The binder covers a mixed surface on UPF0310 protein ENG09_06560 from Syntrophoarchaeum, where nonpolar side chains from strands, helices and loops lie among charged and polar groups. It is a 67-residue minibinder that meets this surface mainly with its second helix. All structures and outcomes here are computed predictions, and none has been tested experimentally.

Target sequence: MSHWLCILNRENFEVVMGKRIWGVSKRHKNQLMRVDVGDKLIFYLIGEKIGDEKKDSAIGGIFEVISRPYEDHKPVFPSQITKGEVYPYRVKVKPLLIPKEEVPFRPLIERLEFITNKKKWSGHLVGKAMREISERDYEVMRRWVEG

Starting binder sequence: QDLDEAAYRRMLRRYLRRRARRRAARAARGPLTEEEERELAEEEQEEFLAMYFRLMARLDAEERRRQ

Predicted complex (target, then binder):
């Protein structure tokens, strides 16, 4: 069983919540193809502006993978940033822990082992739609989300 | 490959210009406190990741269109 941090915006997270799928582009196919049934996914929401509100990075929820990887080109992920991308490499998911409100990410930075450069912490998240994390770091984040 | 690197460098230049403008605007109101410096540094990390996320999404969409 593996644990993954998945990086996305809030518009795409609405699809994860509503359609119970996670999907990545061709660039990240090899990571997605390593996902297995029973794996845990933590969804990291990037910092962004929505309307007049500035939202810092946060954790949106924790899901469990319930299917093997599959390919589907049906356009279900709206992206205000990109046109024509459909994130076709997918898994089906079920919720495990969905907080009432998204939970701030910044307080976790000092506690996460995969973030070795605490000042330039964003560098550990660039270049990845999803990354494998240790069970220890998963538990640190899960306990944070539980409150 | 070379196109991805050029796009990354353009994004990095935009990021650095935005960072400099934000810091200059804040500094015009007086010296930064330690707390204000910490908050600006965290905002800069958030912005860098968001700009990088948008860049990669554009590059992925362009690659898909060519196929």
């Amino acid at each position: 069983m593996s644990h993954w941090l998945c990086i996305l915006n809030r518009e795409n997270f609405e699809v994860v919540m509503g359609k119970r799928i996670w999907g990545v582009s061709k660039r990240h196919k090899n990571q997605l193809m390593r996902v297995d049934v029973g794996d845990k996914l933590i969804f990291y929401l990037i910092g962004e502006k929505i309307g007049d509100e500035k939202k810092d990075s946060a954790i949106g929820g924790i899901f469990e993978v319930i299917s093997r990887p599959y390919e589907d080109h049906k356009p279900v992920f709206p992206s205000q940033i990109t046109k024509g991308e459909v994130y076709p490499y997918r898994v089906k998911v079920k919720p495990l822990l969905i907080p009432k409100e998204e939970v701030p990410f910044r307080p976790l930075i000092e506690r996460l082992e995969f973030i070795t450069n605490k000042k330039k912490w964003s560098g550990h998240l660039v270049g990845k739609a999803m990354r494998e994390i240790s069970e220890r770091d998963y538990e640190v984040m899960r306990r944070w989300v539980e409150g | 490959q070379d196109l991805d690197e050029a796009a990354y460098r353009r994004m990095l230049r935009r990021y650095l210009r935005r960072r400099a403008r934000r810091r200059a605007a804040r500094a015009a109101r007086g010296p930064l406190t330690e707390e204000e410096e910490r908050e600006l540094a965290e905002e800069e990390q958030e912005e860098f990741l968001a700009m990088y996320f948008r860049l990669m999404a554009r590059l992925d969409a362009e690659e898909r269109r060519r196929q």

The starting binder is the current lead. Changing its Glu46 to Ile and Arg54 to Tyr leaves its predicted hold on the target far looser. Glu46 hydrogen-bonds to target Ser57 and forms a salt bridge with target Arg106, while Arg54 rests against target Ile81. The new design has no reliable pose. Isoleucine cannot make those polar bonds, a plausible cause, though either substitution could contribute.

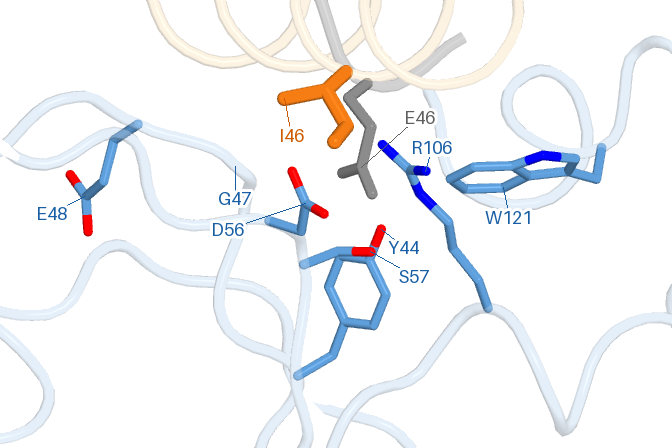
Glu46 to Ile is overlaid on the lead's pose near target Asp56, Ser57 and Arg106, with the old side chain gray, the new one orange and target residues blue. These views use one predicted model apiece and draw its polar contacts as dashes; the text counts only contacts that most of the models share.

What Ala41 to Glu does, in the model, is leave binding about as it was. Alanine has no steady contact, and glutamate only grazes target Lys119. Binder Glu63 and Gln67 lose their bonds to target Arg27 and Lys26, which suggests that these bonds matter little. The current lead stays.

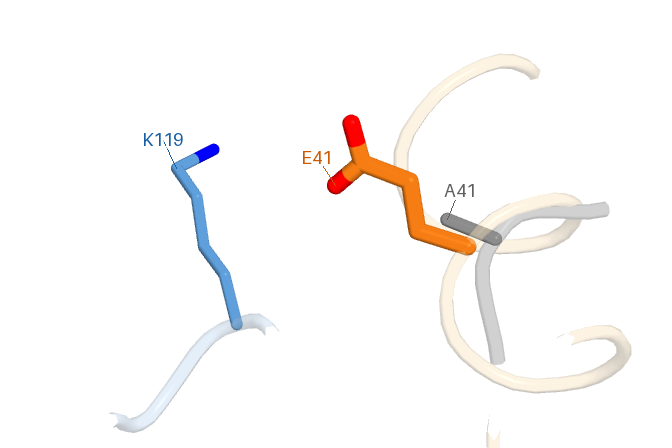
Ala41 to Glu is shown beside target Lys119.

Modeling suggests that, with Glu46 to Gln, the binder loses much of its affinity. Glutamine keeps glutamate's size and can still hydrogen-bond, so this is a fairly clean test of charge. No dependable pose emerges, but the result suggests that pairing with target Arg106 outweighs any repulsion from nearby target Asp56.

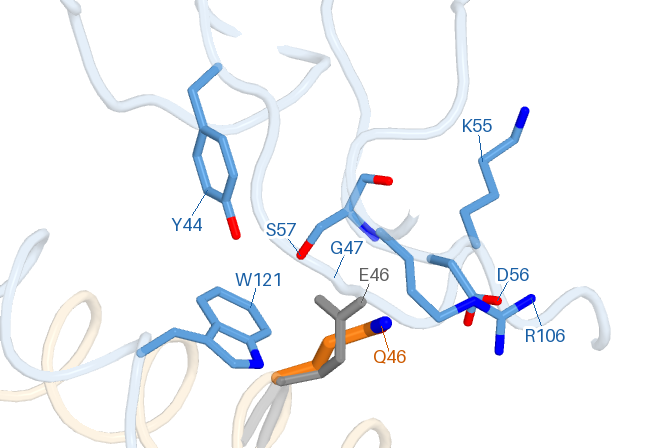
Glu46 to Gln is shown among target Asp56, Ser57, Arg106 and Trp121.

Together, Asp4 to Glu, Phe48 to Leu and Leu49 to Tyr leave the predicted hold far looser than the current lead's. In the lead, Asp4 just brushes target Arg27, Phe48 lies against target Val126, and Leu49 nestles among target Tyr44, Ile46, Leu125 and Val126. Tyrosine may be too bulky for that nonpolar site, but the pose is uncertain and the effects cannot be separated.

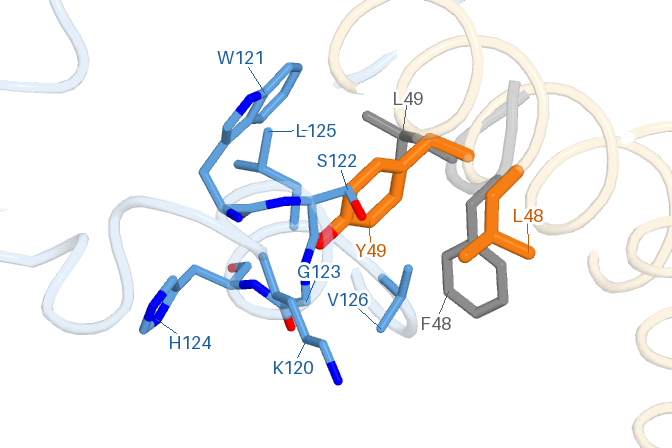
Leu49 to Tyr and Phe48 to Leu are overlaid on the lead's pose near target Trp121, Leu125 and Val126.

What Tyr52 to Arg does is sharply reduce predicted binding. The tyrosine lies against Val126 and Gly127 in a target loop, where glycine's lack of a side chain can let a flat ring approach the backbone. The design cannot be placed reliably, and flexible, charged arginine probably covers this patch poorly.

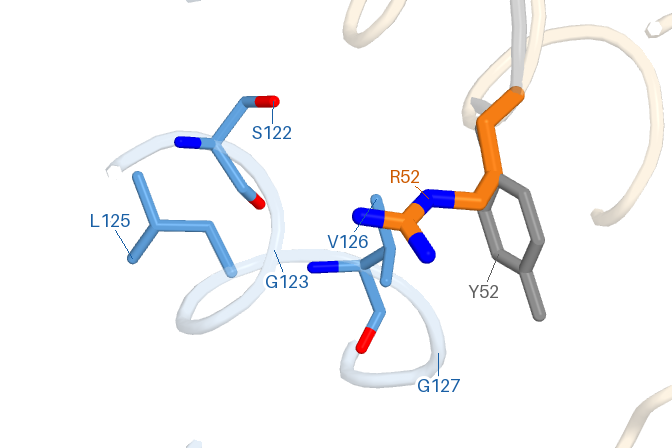
Tyr52 to Arg is overlaid on the lead's pose by target Val126 and Gly127.

Modeling suggests that Glu43 to Asp with Glu46 to Gln costs the binder affinity. Position 43 trades its salt bridge with target Lys54 for one with target Arg106, which binder Glu42 now also pairs with. Gln46 hydrogen-bonds to target Asp56 and Ser57 but cannot form a salt bridge. The neighboring acids may partly stand in for it, which would explain a smaller loss than with Gln46 alone.

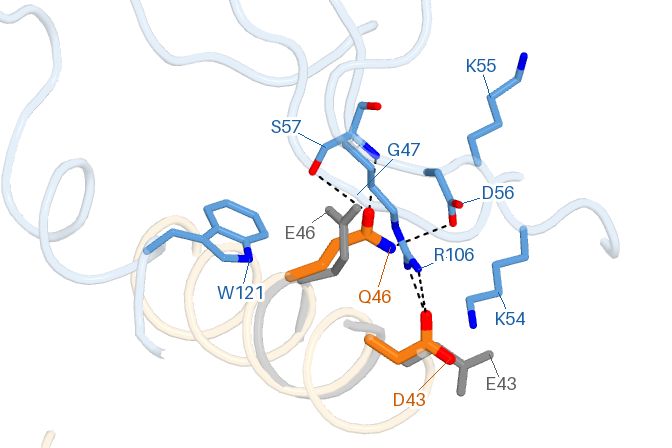
Glu46 to Gln and Glu43 to Asp are shown with target Lys54, Asp56, Ser57 and Arg106.

Glu43 to Met leaves the computed hold on the target far looser. Methionine has no charge with which to replace the salt bridge to target Lys54. Although there is no trustworthy pose to inspect, this single substitution suggests that an acid matters here too.

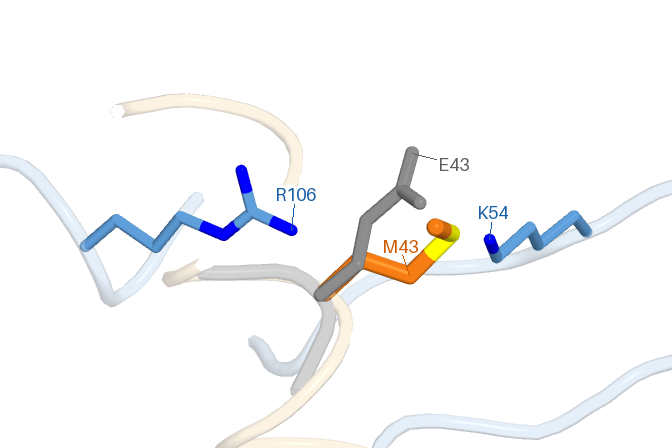
Glu43 to Met is overlaid on the lead's pose near target Lys54 and Arg106.

What Glu43 to Tyr, Gln45 to Arg and Glu46 to Asp do together is greatly reduce predicted binding. In the current lead, Gln45 hydrogen-bonds to target Trp121 and Ser122, while the glutamates pair with target Lys54 and Arg106. The design finds no convincing pose, perhaps because so much of this polar cluster changes at once.

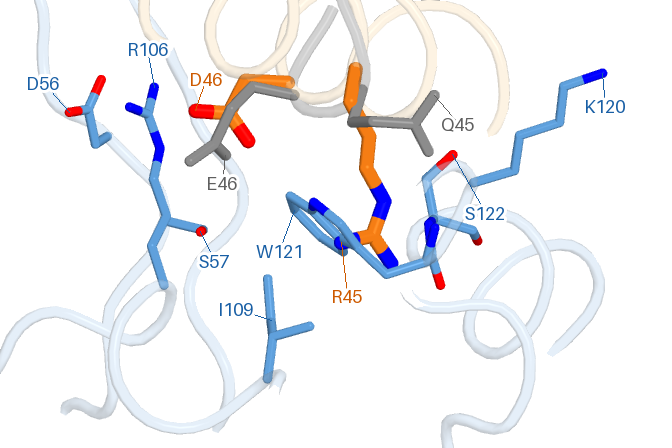
Gln45 to Arg and Glu46 to Asp are overlaid on the lead's pose near target Ser57, Arg106, Trp121 and Ser122.

Modeling suggests a large loss of affinity upon Glu39 to Thr, Phe53 to Glu and Ala61 to Lys. In the current lead, Glu39 pairs with target Arg106, Ala61 touches target Thr82, and Phe53 sits against target Ile7, Leu8, Asn9, Ile46 and Ile81. Burying a charge in that largely nonpolar site is probably costly, though no reliable pose or single substitution confirms it.

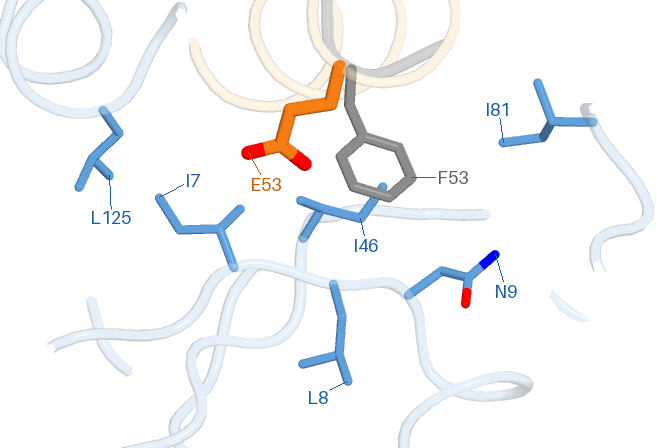
Phe53 to Glu is overlaid on the lead's pose among target Ile7, Leu8, Asn9 and Ile46.

Combining Glu43 to Tyr, Leu49 to Ala and Glu63 to Leu leaves the predicted grip much weaker, with no clear pose. The acids that pair with target Lys54 and Arg27 are gone, and alanine is probably too small to fill leucine's place by target Tyr44 and Leu125. Given the Met43 result, position 43 alone might account for the loss.

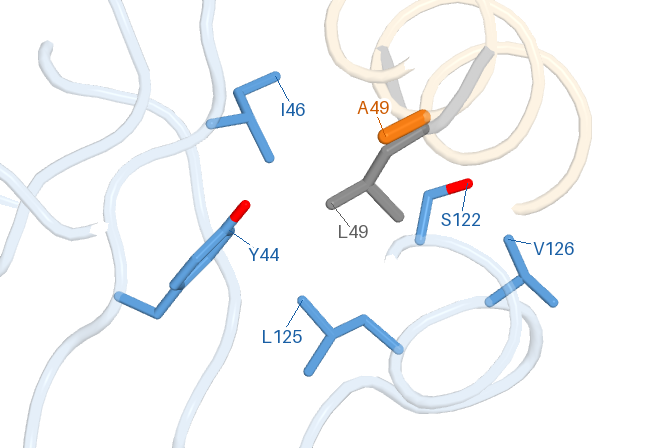
Leu49 to Ala is overlaid on the lead's pose among target Tyr44, Ile46, Leu125 and Val126.

The effect of Glu46 to Asp with Ala61 to Asp is to reduce predicted binding. Asp46 still bonds to target Ser57 and Arg106, but loses the hydrogen bond to the Ser57 backbone and some packing. Asp61 gives up target Thr82 and scarcely reaches target Glu85, while binder Phe53 and Arg54 lose touch with target Ile81. Length may therefore matter alongside charge at position 46, although Asp61 could share the blame.

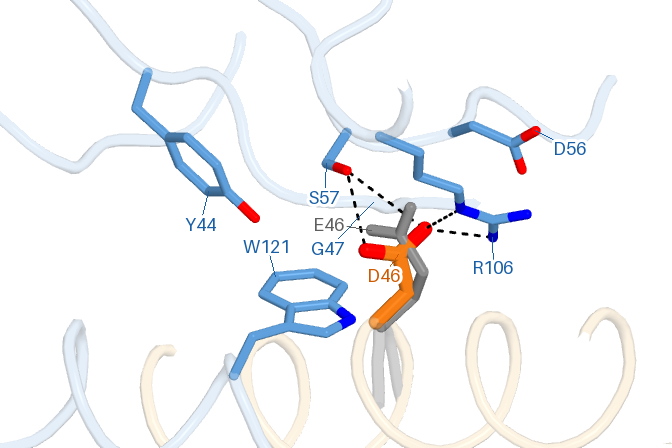
Glu46 to Asp is shown with target Asp56, Ser57, Arg106 and Trp121.

Modeling suggests that, with Glu34 to Pro and Glu42 to Leu, the binder gains affinity. Position 34 has no steady target contact before or after. Leu42 keeps glutamate's packing against target Arg106 and replaces a hydrogen bond to target Trp121 with nonpolar contact. Covering that tryptophan plausibly helps, though proline might also act through the binder's own shape. This design becomes the current lead.

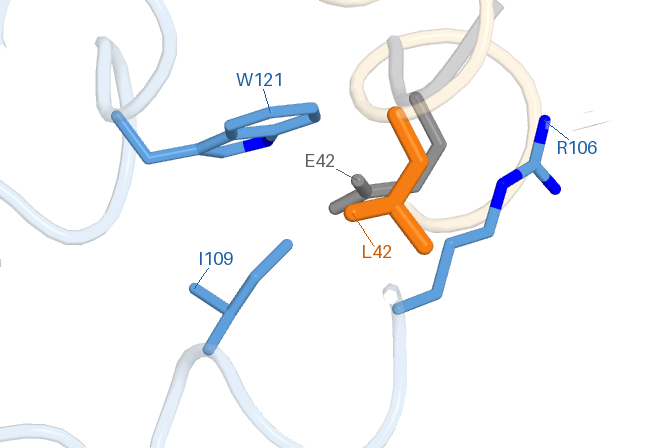
Glu42 to Leu is shown beside target Arg106, Ile109 and Trp121.

Arg64 to Leu leaves the predicted hold tighter than the current lead's. Arginine hydrogen-bonds to target His73 and touches Val86, whereas leucine lies along the target loop at Gly84, Glu85 and Val86. Binder Arg58, Ala61 and Arg65 also settle against target Ile81, as binder Ala57 leaves target Thr82. Closer packing on this loop seems worth more than the lost bond, and Leu64 is carried forward.

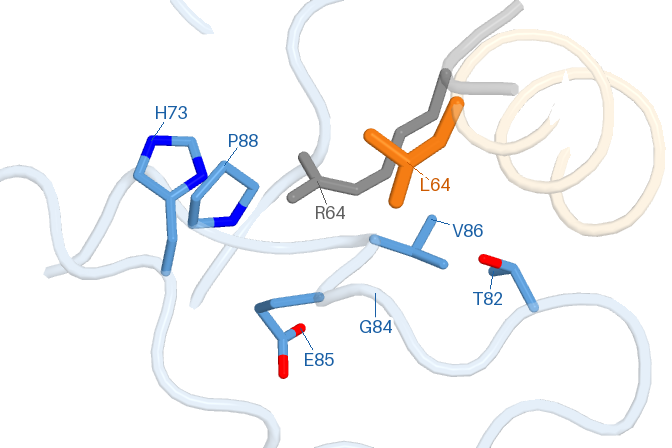
Arg64 to Leu is shown with target His73, Gly84, Glu85 and Val86.

What Glu5 to Pro, Leu49 to Ile and Phe53 to Trp do together is boost predicted binding. Position 5 makes no steady contact either way. Ile49 keeps target Tyr44, Leu125 and Val126, and exchanges Ile46 for Trp121 and Ser122. Trp53 retains phenylalanine's packing and adds a hydrogen bond to the backbone of target Ile7, which its ring NH makes possible. Binder Phe48 also gains contact with target Ser122, and binder Met56 with target His28 and Gly127. The center of the interface appears to fit better, although no substitution can take sole credit. All three join the current lead.

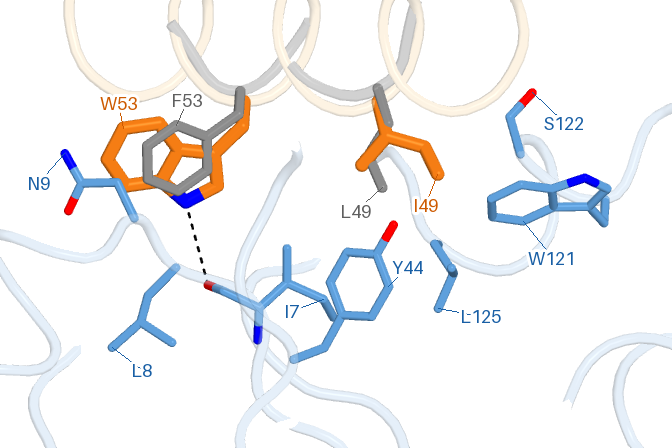
Leu49 to Ile and Phe53 to Trp are shown among target Ile7, Tyr44, Trp121 and Leu125.

Modeling suggests that the binder loses affinity upon Glu39 to Asp, Tyr52 to Trp and Asp60 to Ala. Position 39 only skims target Arg106 in either form, and Trp52 keeps tyrosine's contacts while reaching target Lys128. Ala60, however, forfeits a hydrogen bond to target Ser25 and a salt bridge with target Arg27, and binder Met56 loses its packing on target Arg27, His28 and Gly127. These losses probably outweigh anything the larger ring offers.

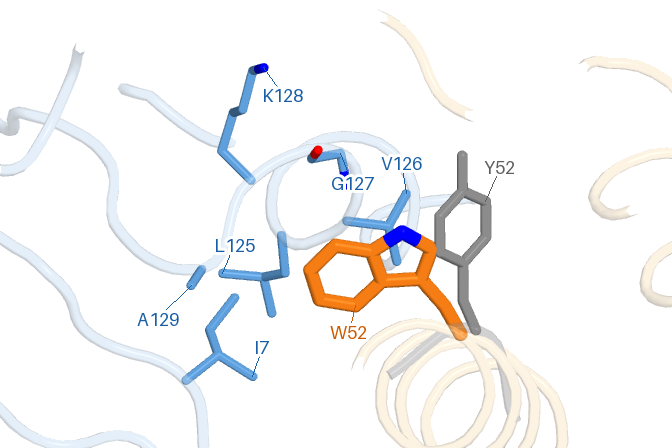
Tyr52 to Trp is shown against target Val126, Gly127 and Lys128.

Glu46 to Arg with Leu64 to Ile leaves the expected hold far looser, and the pose unresolved. Arginine brings a positive charge to the position that pairs with target Arg106, a likely penalty given the other substitutions there. Isoleucine may also fit target Gly84, Glu85 and Val86 less well than leucine.

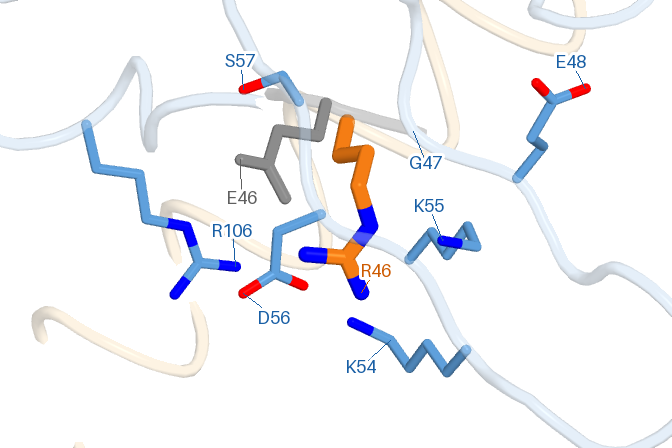
Glu46 to Arg is overlaid on the lead's pose near target Lys54, Asp56, Ser57 and Arg106.

What Gln45 to Ile does is greatly reduce predicted binding. Glutamine lies against target Lys120, Trp121 and Ser122, hydrogen-bonding to the backbone of the latter two and to the serine side chain. No credible pose is found, probably because isoleucine's side chain cannot satisfy any of these polar groups.

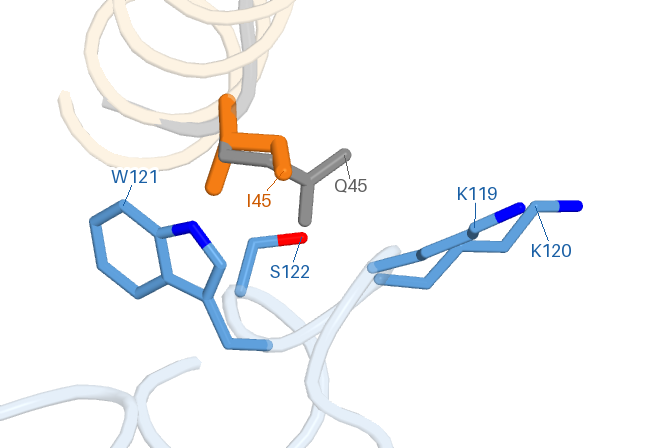
Gln45 to Ile is overlaid on the lead's pose by target Lys120, Trp121 and Ser122.

The best design overall carries Glu5 to Pro, Glu34 to Pro, Glu42 to Leu, Leu49 to Ile, Phe53 to Trp and Arg64 to Leu. It is predicted to bind far better than the starting binder, and its interface is modeled with confidence.

Final binder sequence: QDLDPAAYRRMLRRYLRRRARRRAARAARGPLTPEEERELALEEQEEFIAMYWRLMARLDAEELRRQ

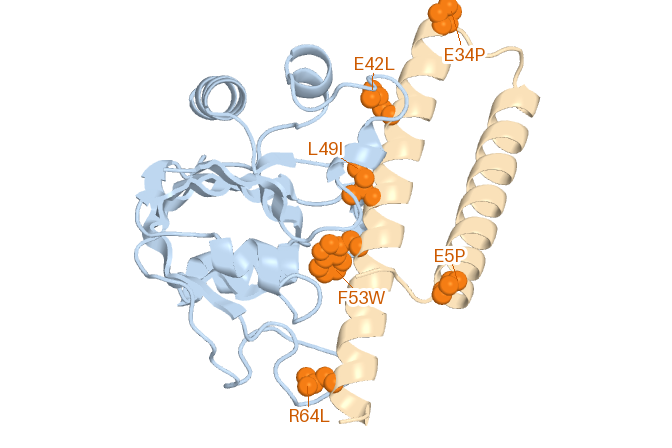
The whole final complex shows the target in pale blue and the binder in pale orange, with side chains that differ from the start as orange spheres.

Against this target, the predictions favor a helix that combines nonpolar packing with precisely placed polar groups. On the polar side, they favor binder Glu43 for target Lys54, Gln45 for target Trp121 and Ser122, and Glu46 for target Ser57 and Arg106. Binder Asp60, facing target Ser25 and Arg27, also seems worth keeping.

For packing, they favor tyrosine at binder position 52, over target Val126 and Gly127, and leucine at 64, along the target loop around Val86. Binder Leu42, Ile49 and Trp53 are favored as well, although each arrives with other substitutions, and the contacts do not explain any role for the prolines. The predictions argue against removing the charge at 43 or 46, making 45 nonpolar, or putting arginine at 52. Less directly, they also warn against shortening Glu46, greatly changing the size of residue 49, and burying a charge at 53.